# Shaping a nanobody against the DsrE family protein TusD

The target is a bacterial DsrE family protein, tRNA 2-thiouridine synthesizing protein D: MERAVVIINEAPSSMRAWNGFRLSGALIGADTKAEVFLLNDGAFCALKGQTTPDEISGQNTGAKIKELLGLGARIRLCTQCAQTRGITEGMVVEGVEWVSMVDLAKSIRESNKVVSF

The starting binder is a nanobody: QVQLVESGGGLVQAGGSLRLSCAASGNIGSVRVVGWYRQTPGSQRELVATILITPISGAGNTNYVDSVKGRFTISGDNAKNTVYLQMSSLKPEDTAVYYCNLGSYDLIIDRLYDYWGQGTQVTVSS

Predicted starting complex, target first:
Amino acid sequence: MERAVVIINEAPSSMRAWNGFRLSGALIGADTKAEVFLLNDGAFCALKGQTTPDEISGQNTGAKIKELLGLGARIRLCTQCAQTRGITEGMVVEGVEWVSMVDLAKSIRESNKVVSF
Amino acid sequence: QVQLVESGGGLVQAGGSLRLSCAASGNIGSVRVVGWYRQTPGSQRELVATILITPISGAGNTNYVDSVKGRFTISGDNAKNTVYLQMSSLKPEDTAVYYCNLGSYDLIIDRLYDYWGQGTQVTVSS
Repeated sequence: MERAVVIINEAPSSMRAWNGFRLSGALIGADTKAEVFLLNDGAFCALKGQTTPDEISGQNTGAKIKELLGLGARIRLCTQCAQTRGITEGMVVEGVEWVSMVDLAKSIRESNKVVSF
Repeated sequence: QVQLVESGGGLVQAGGSLRLSCAASGNIGSVRVVGWYRQTPGSQRELVATILITPISGAGNTNYVDSVKGRFTISGDNAKNTVYLQMSSLKPEDTAVYYCNLGSYDLIIDRLYDYWGQGTQVTVSS
């Protein structure tokens, strides 16, 4: 099975972050294992407790992460990026892995494709 | 609307085998994760096995909880929209209600729809 790394740098408010998650779902549908790395402000995408009014059809990145985990994606959060933003383990969606830049480098070396948002 | 019908449960002696079926009907998505879960009274449902189904390869990646590895096999028949759990070397601790779960992912609206069956009883006697 092919593997792809999807790097998400942007906060939940960004359409670029949203499209990174959308691509990850499409990759799974294309028989490609998606490994999503949350870097920089992308760390905020992993926060649980996000709620969006139905009227604006919210782009709830926490809920999307739960969906992608259920489809077999790996959601990997840069520990240093999260810590510098005051994010602790209790604040993050269950199933998200806390990882380092070394883990990202290993995933890039072992993958077939890398895309960044 | 999606409906799931489990079948194949029953009473079996320890060491025996059963095959559970989960037939899906309705508008099911082309990307889906089908899982078997089990529950005993007073406990939460626990995952047993999952299978990822995509429009390209059909039935693909499988996962199992450690307690059933080597004894249970999950498989799919896309033509019938049916997923099977072949259970072998059954033990009394496998006694539970088994539920089928379908996580159907719509690639156009980027949304997961989650469906559950009614459950089927499996009883393994000593």

The site on the target includes two helical stretches, Arg22 to Ala30 and Lys64 to Leu71, and the loop residue Asp31. The nanobody's CDR1 touches Gly29 and Leu71, CDR2 lies along Ile28, Ala30 and Asp31, and CDR3 reaches Arg22, Gly25, Lys64, Glu67 and Leu71.

All structures and binding effects here are computed, not measured. Each mutant is compared with its parent, the best design up to that point. Nanobody residues are numbered sequentially.

## CDR3 between the helical stretches

What does tyrosine 105 to histidine do? Predicted binding is much weaker. In the parent, the tyrosine packs against target Gly25 and Leu71 and hydrogen-bonds to Lys64. The mutant has no reliable pose, but a smaller, more polar ring probably covers this nonpolar patch poorly.

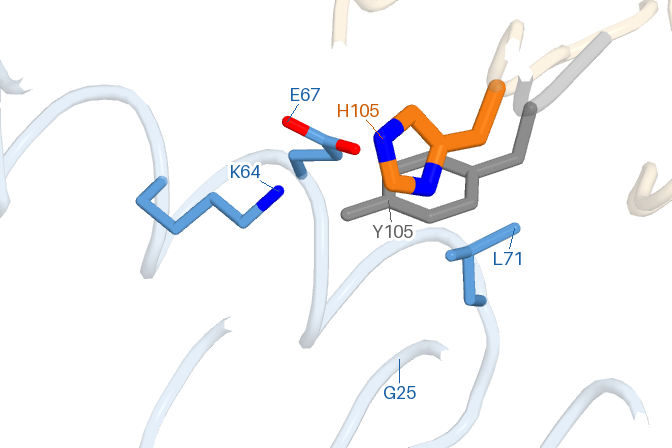
Tyrosine 105 to histidine near target Gly25, Lys64 and Leu71, with the old side chain in gray, the new one in orange and target residues in blue. Here and below, any dashes link polar atoms that lie close in one sampled model; a bond that most other predictions lack is treated as absent in the text.

## Contacts across CDR2 and CDR3

How does threonine 54 to histidine fare alongside leucine 112 to tyrosine? The mutant ranks far lower. Thr54 in CDR2 hydrogen-bonds to target Asp31, while Leu112 in CDR3 packs on Glu67 and bonds to it through the backbone. With the rings in place, no convincing complex emerges, and either could be crowding the interface.

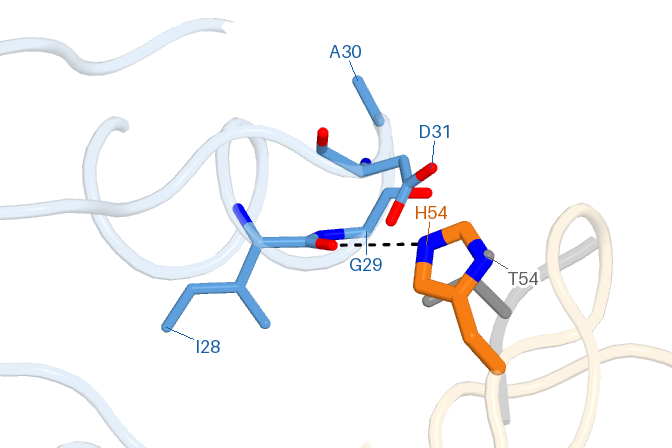
Threonine 54 to histidine beside target Gly29 and Asp31.

What about leucine 52 to tryptophan with leucine 107 to tryptophan? The pair is predicted to be very harmful. Leu52 rests on target Ile28, and Leu107 grazes Gly25 and Ala26. The mutant cannot be placed with confidence, perhaps because one or both bulky rings lack room.

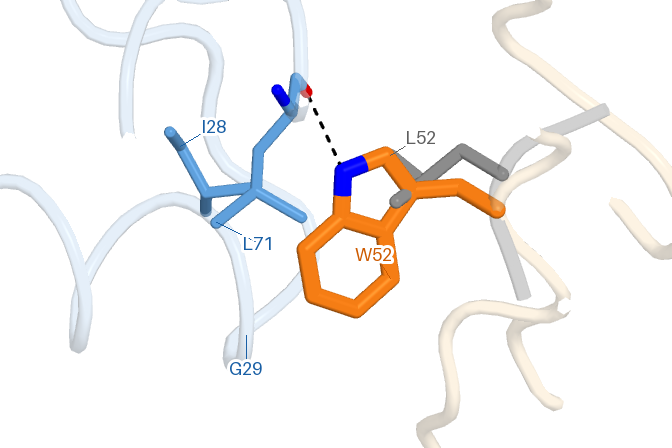
Leucine 52 to tryptophan near target Ile28 and Leu71.

What follows from aspartate 110 to glutamine plus arginine 111 to glutamine? Predicted affinity is lower. The parent's Asp110 forms a salt bridge with target Arg22, whereas Arg111 only brushes Lys64 and Glu67. The new pose is uncertain. Neutral glutamine cannot form that salt bridge, a plausible cause, though neither replacement is tested alone.

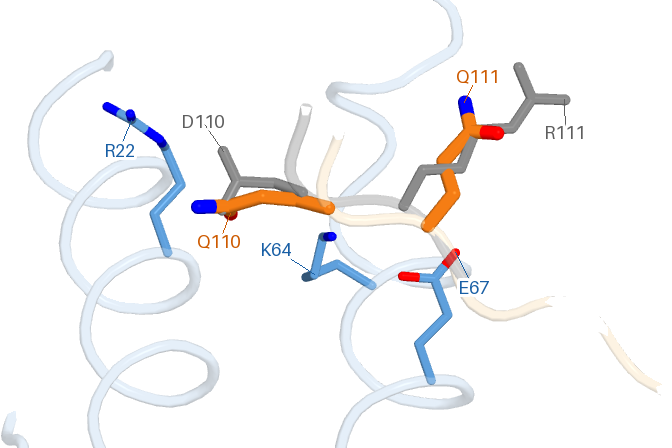
Aspartate 110 to glutamine and arginine 111 to glutamine, with target Arg22, Lys64 and Glu67.

How do threonine 54 to serine and serine 57 to alanine affect the complex? They are predicted to destabilize it greatly. Both original residues hydrogen-bond to target Asp31, and the mutant yields no dependable pose. Serine keeps a hydroxyl but loses a methyl group, and alanine has no hydroxyl, so the hold on Asp31 may loosen.

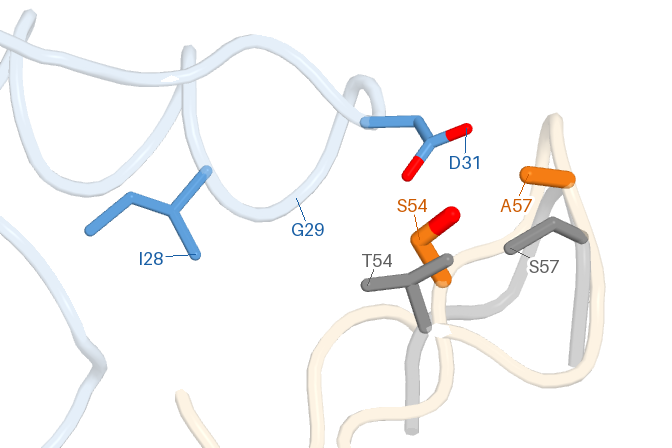
Threonine 54 to serine and serine 57 to alanine near target Asp31.

## Opposite Arg22

What is the effect of aspartate 110 to glutamate? Predicted binding is stronger, and this mutant becomes the parent. Glutamate keeps the packing and salt bridge with target Arg22 and the backbone hydrogen bond to Lys64. Elsewhere, the binder's Leu112 gains packing on Leu71, while Tyr105 loses its bond to Lys64. The extra methylene may let the loop settle while keeping the charges paired.

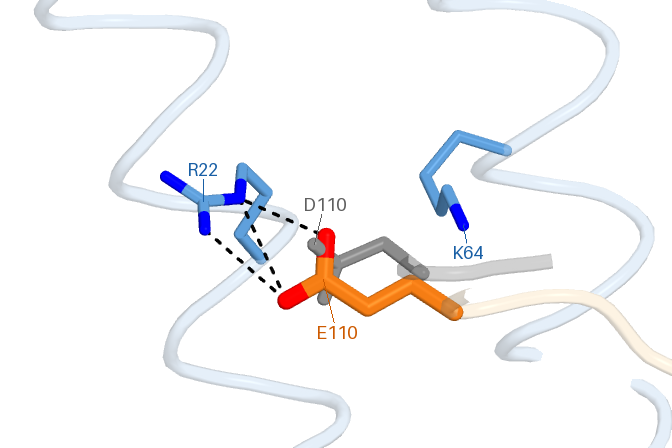
Aspartate 110 to glutamate with target Arg22 and Lys64.

## CDR2 beside Gly29

Where does proline 55 to leucine rank? It ranks lower than the parent. Proline lightly touches target Gly29, while leucine makes no lasting contact. The binder's Val31 gains packing on Gly29, but Thr54 loses its hydrogen bond to Asp31. Proline's rigid ring may help shape the loop.

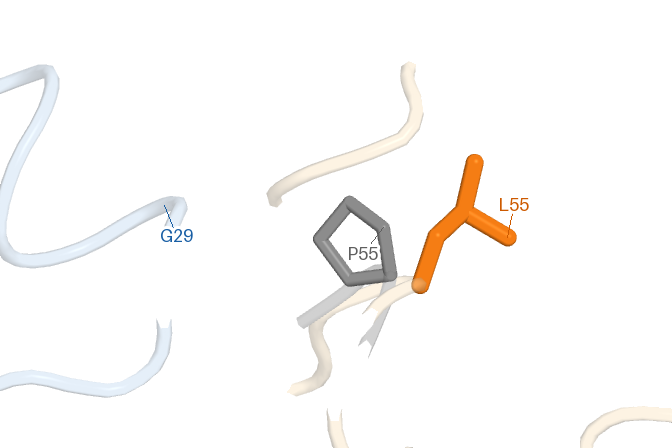
Proline 55 to leucine beside target Gly29.

And leucine 52 to arginine with proline 55 to phenylalanine? Predicted affinity falls. Arg52 still packs on target Ile28 and adds a hydrogen bond to the Leu71 backbone. Phe55 packs on Gly29 and Ala30 and makes a backbone hydrogen bond with Gly29, which the binder's Val31 also contacts. These gains do not explain the result, though losing the proline may again carry a cost.

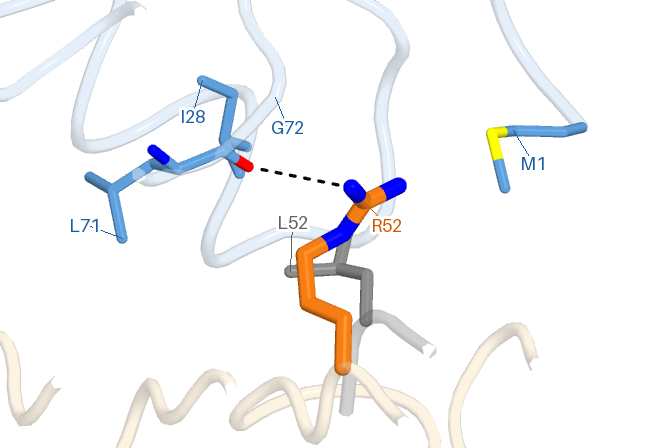
Leucine 52 to arginine near target Ile28 and Leu71.

## Around Leu71

What does tyrosine 105 to phenylalanine do? It is predicted to be harmful. The ring still packs on target Leu71 but no longer on Gly25, and the binder's Leu112 loses its backbone bond to Glu67. The parent already lacks the Tyr105 bond to Lys64, so the hydroxyl may instead help seat the ring and loop.

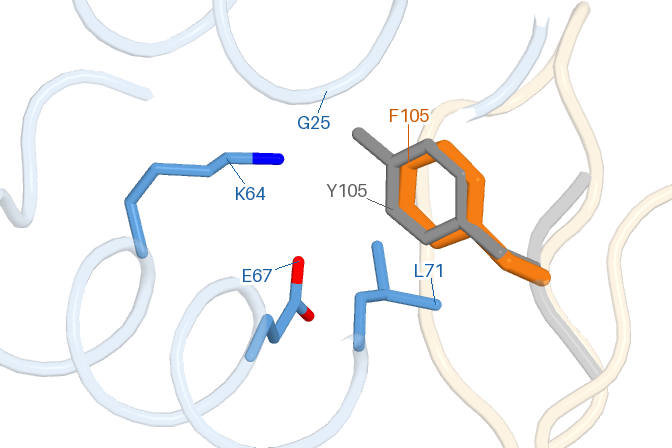
Tyrosine 105 to phenylalanine with target Gly25, Glu67 and Leu71.

How does valine 33 to lysine fare with serine 57 to asparagine? The mutant ranks higher, and both replacements carry forward. Lys33 in CDR1 packs on target Leu71 as valine did, presumably through its hydrocarbon stem. Asn57 keeps a hydrogen bond to Asp31 and adds packing there. The binder's Asn61 gains a bond to Asp31 as Thr54 loses one, and Leu107 now packs on Gly29. Neither replacement can be credited alone.

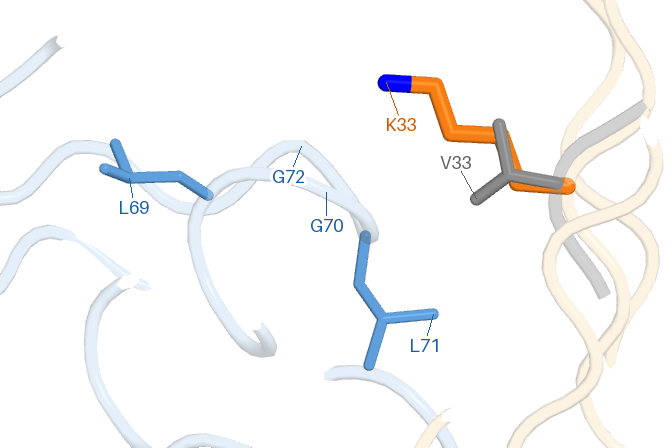
Valine 33 to lysine near target Gly70 and Leu71.

## Along CDR3

What happens with isoleucine 108 to threonine? It is predicted to be harmless but no help, so the parent stays. Neither side chain keeps steady contact with the target, which probably explains why added polarity matters little.

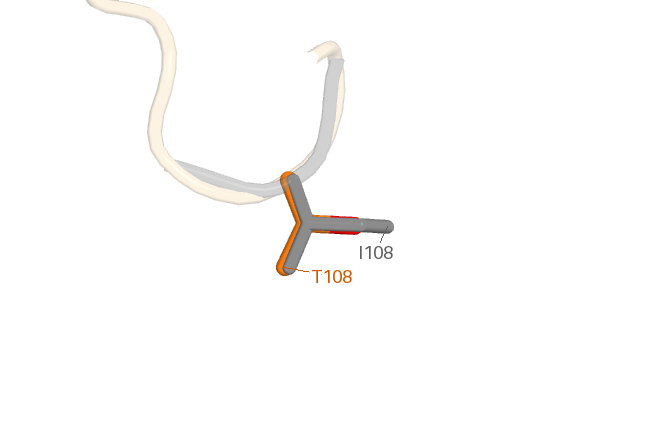
Isoleucine 108 to threonine, with no target residue close enough to show.

What about glycine 103 to leucine? It is predicted to stabilize the complex and joins the parent. Glycine makes no stable contact, whereas leucine packs on target Gly70. A target glycine leaves the helix backbone exposed, and a long side chain can plausibly lie against it.

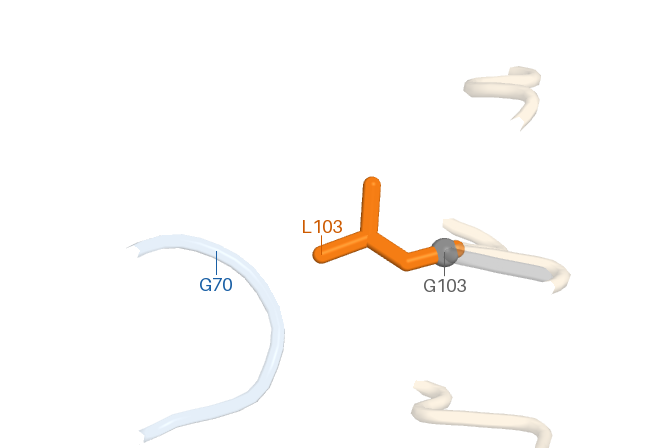
Glycine 103 to leucine beside target Gly70.

## Facing Asp31 and the helices

What comes of threonine 54 to tyrosine with leucine 112 to histidine? Predicted affinity is far lower. Thr54 now only skims target Ile28, Gly29 and Asp31, while Leu112 packs on Glu67 and Leu71 and bonds to Glu67 through the backbone. No trustworthy pose results. Tyrosine may be too large, or histidine a poor substitute for leucine's packing.

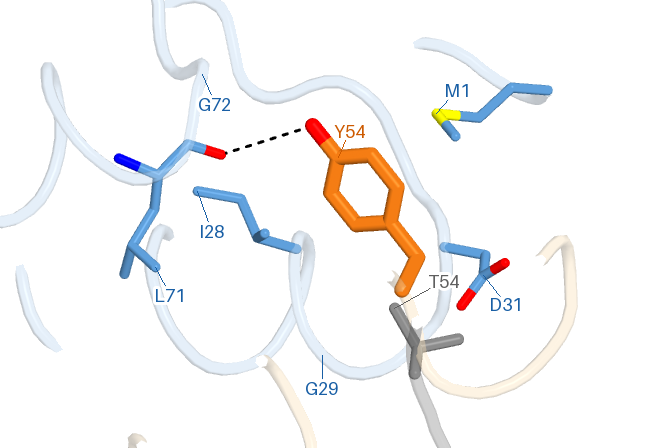
Threonine 54 to tyrosine near target Ile28, Gly29 and Asp31.

How does threonine 54 to lysine rank when paired with tyrosine 105 to threonine? It ranks far lower, with no credible pose. Lysine could in principle pair with target Asp31, but threonine at 105 removes the ring that covers Gly25 and Leu71. That loss fits the other results at 105, although the lysine may also contribute.

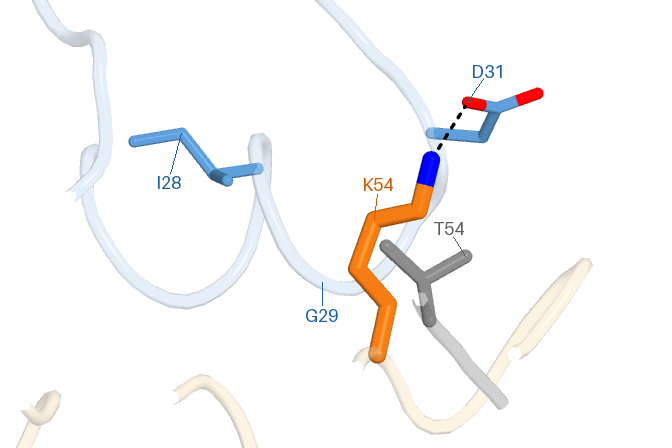
Threonine 54 to lysine near target Gly29 and Asp31.

## Over Gly70

What does leucine 103 to lysine do? Predicted binding is about the same, and leucine stays. Lysine also packs on target Gly70, and the binder's Leu52 regains packing on Ile28. Both side chains offer a hydrocarbon stretch, suggesting that reach matters more here than the chemistry of the tip.

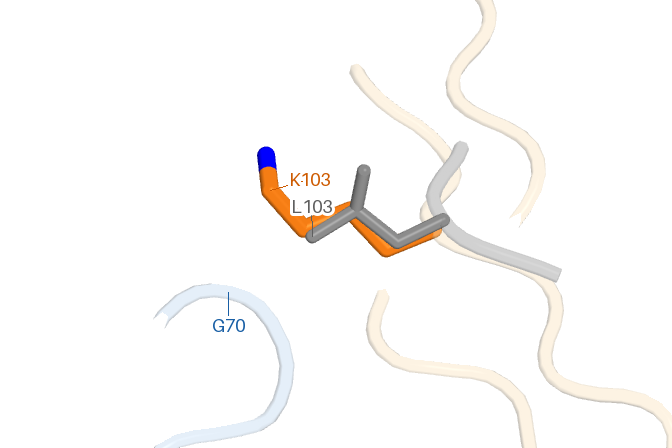
Leucine 103 to lysine beside target Gly70.

## What the target wants

The best design ranks far higher than the start and has a confidently modelled interface: QVQLVESGGGLVQAGGSLRLSCAASGNIGSVRKVGWYRQTPGSQRELVATILITPINGAGNTNYVDSVKGRFTISGDNAKNTVYLQMSSLKPEDTAVYYCNLLSYDLIIERLYDYWGQGTQVTVSS

It carries valine 33 to lysine, serine 57 to asparagine, glycine 103 to leucine and aspartate 110 to glutamate.

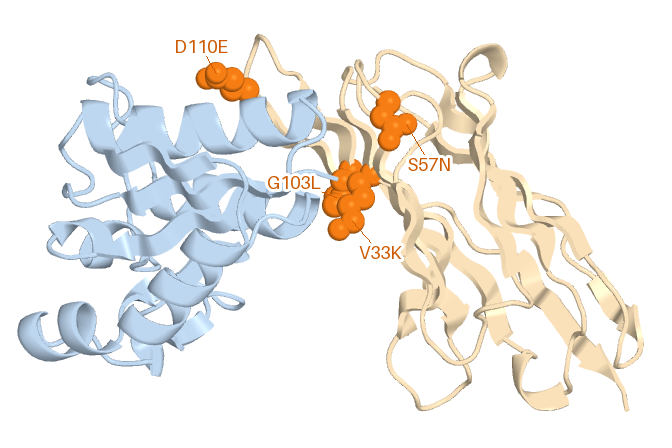
The final complex, with the target in pale blue, the binder in pale orange and the changed side chains as orange spheres.

In CDR3, the predictions favor glutamate at 110 opposite target Arg22, tyrosine at 105 over Gly25 and Leu71, and a long side chain at 103 against Gly70. Leu112 holds Glu67 and Leu71, while position 108 tolerates threonine.

The best model also has the binder's Lys33 packing on target Leu71 and bonding to the Gly70 backbone. Around target Asp31, it uses hydrogen-bond donors at 57 and 61, with Ile56 and Pro55 packing alongside.

The predictions argue against replacing Tyr105 or Pro55. They also disfavor neutralizing 110 and 111 together, removing the hydroxyl at 57 while trimming Thr54, and placing large side chains at 52, 54, 107 or 112, although those warnings come only from paired replacements.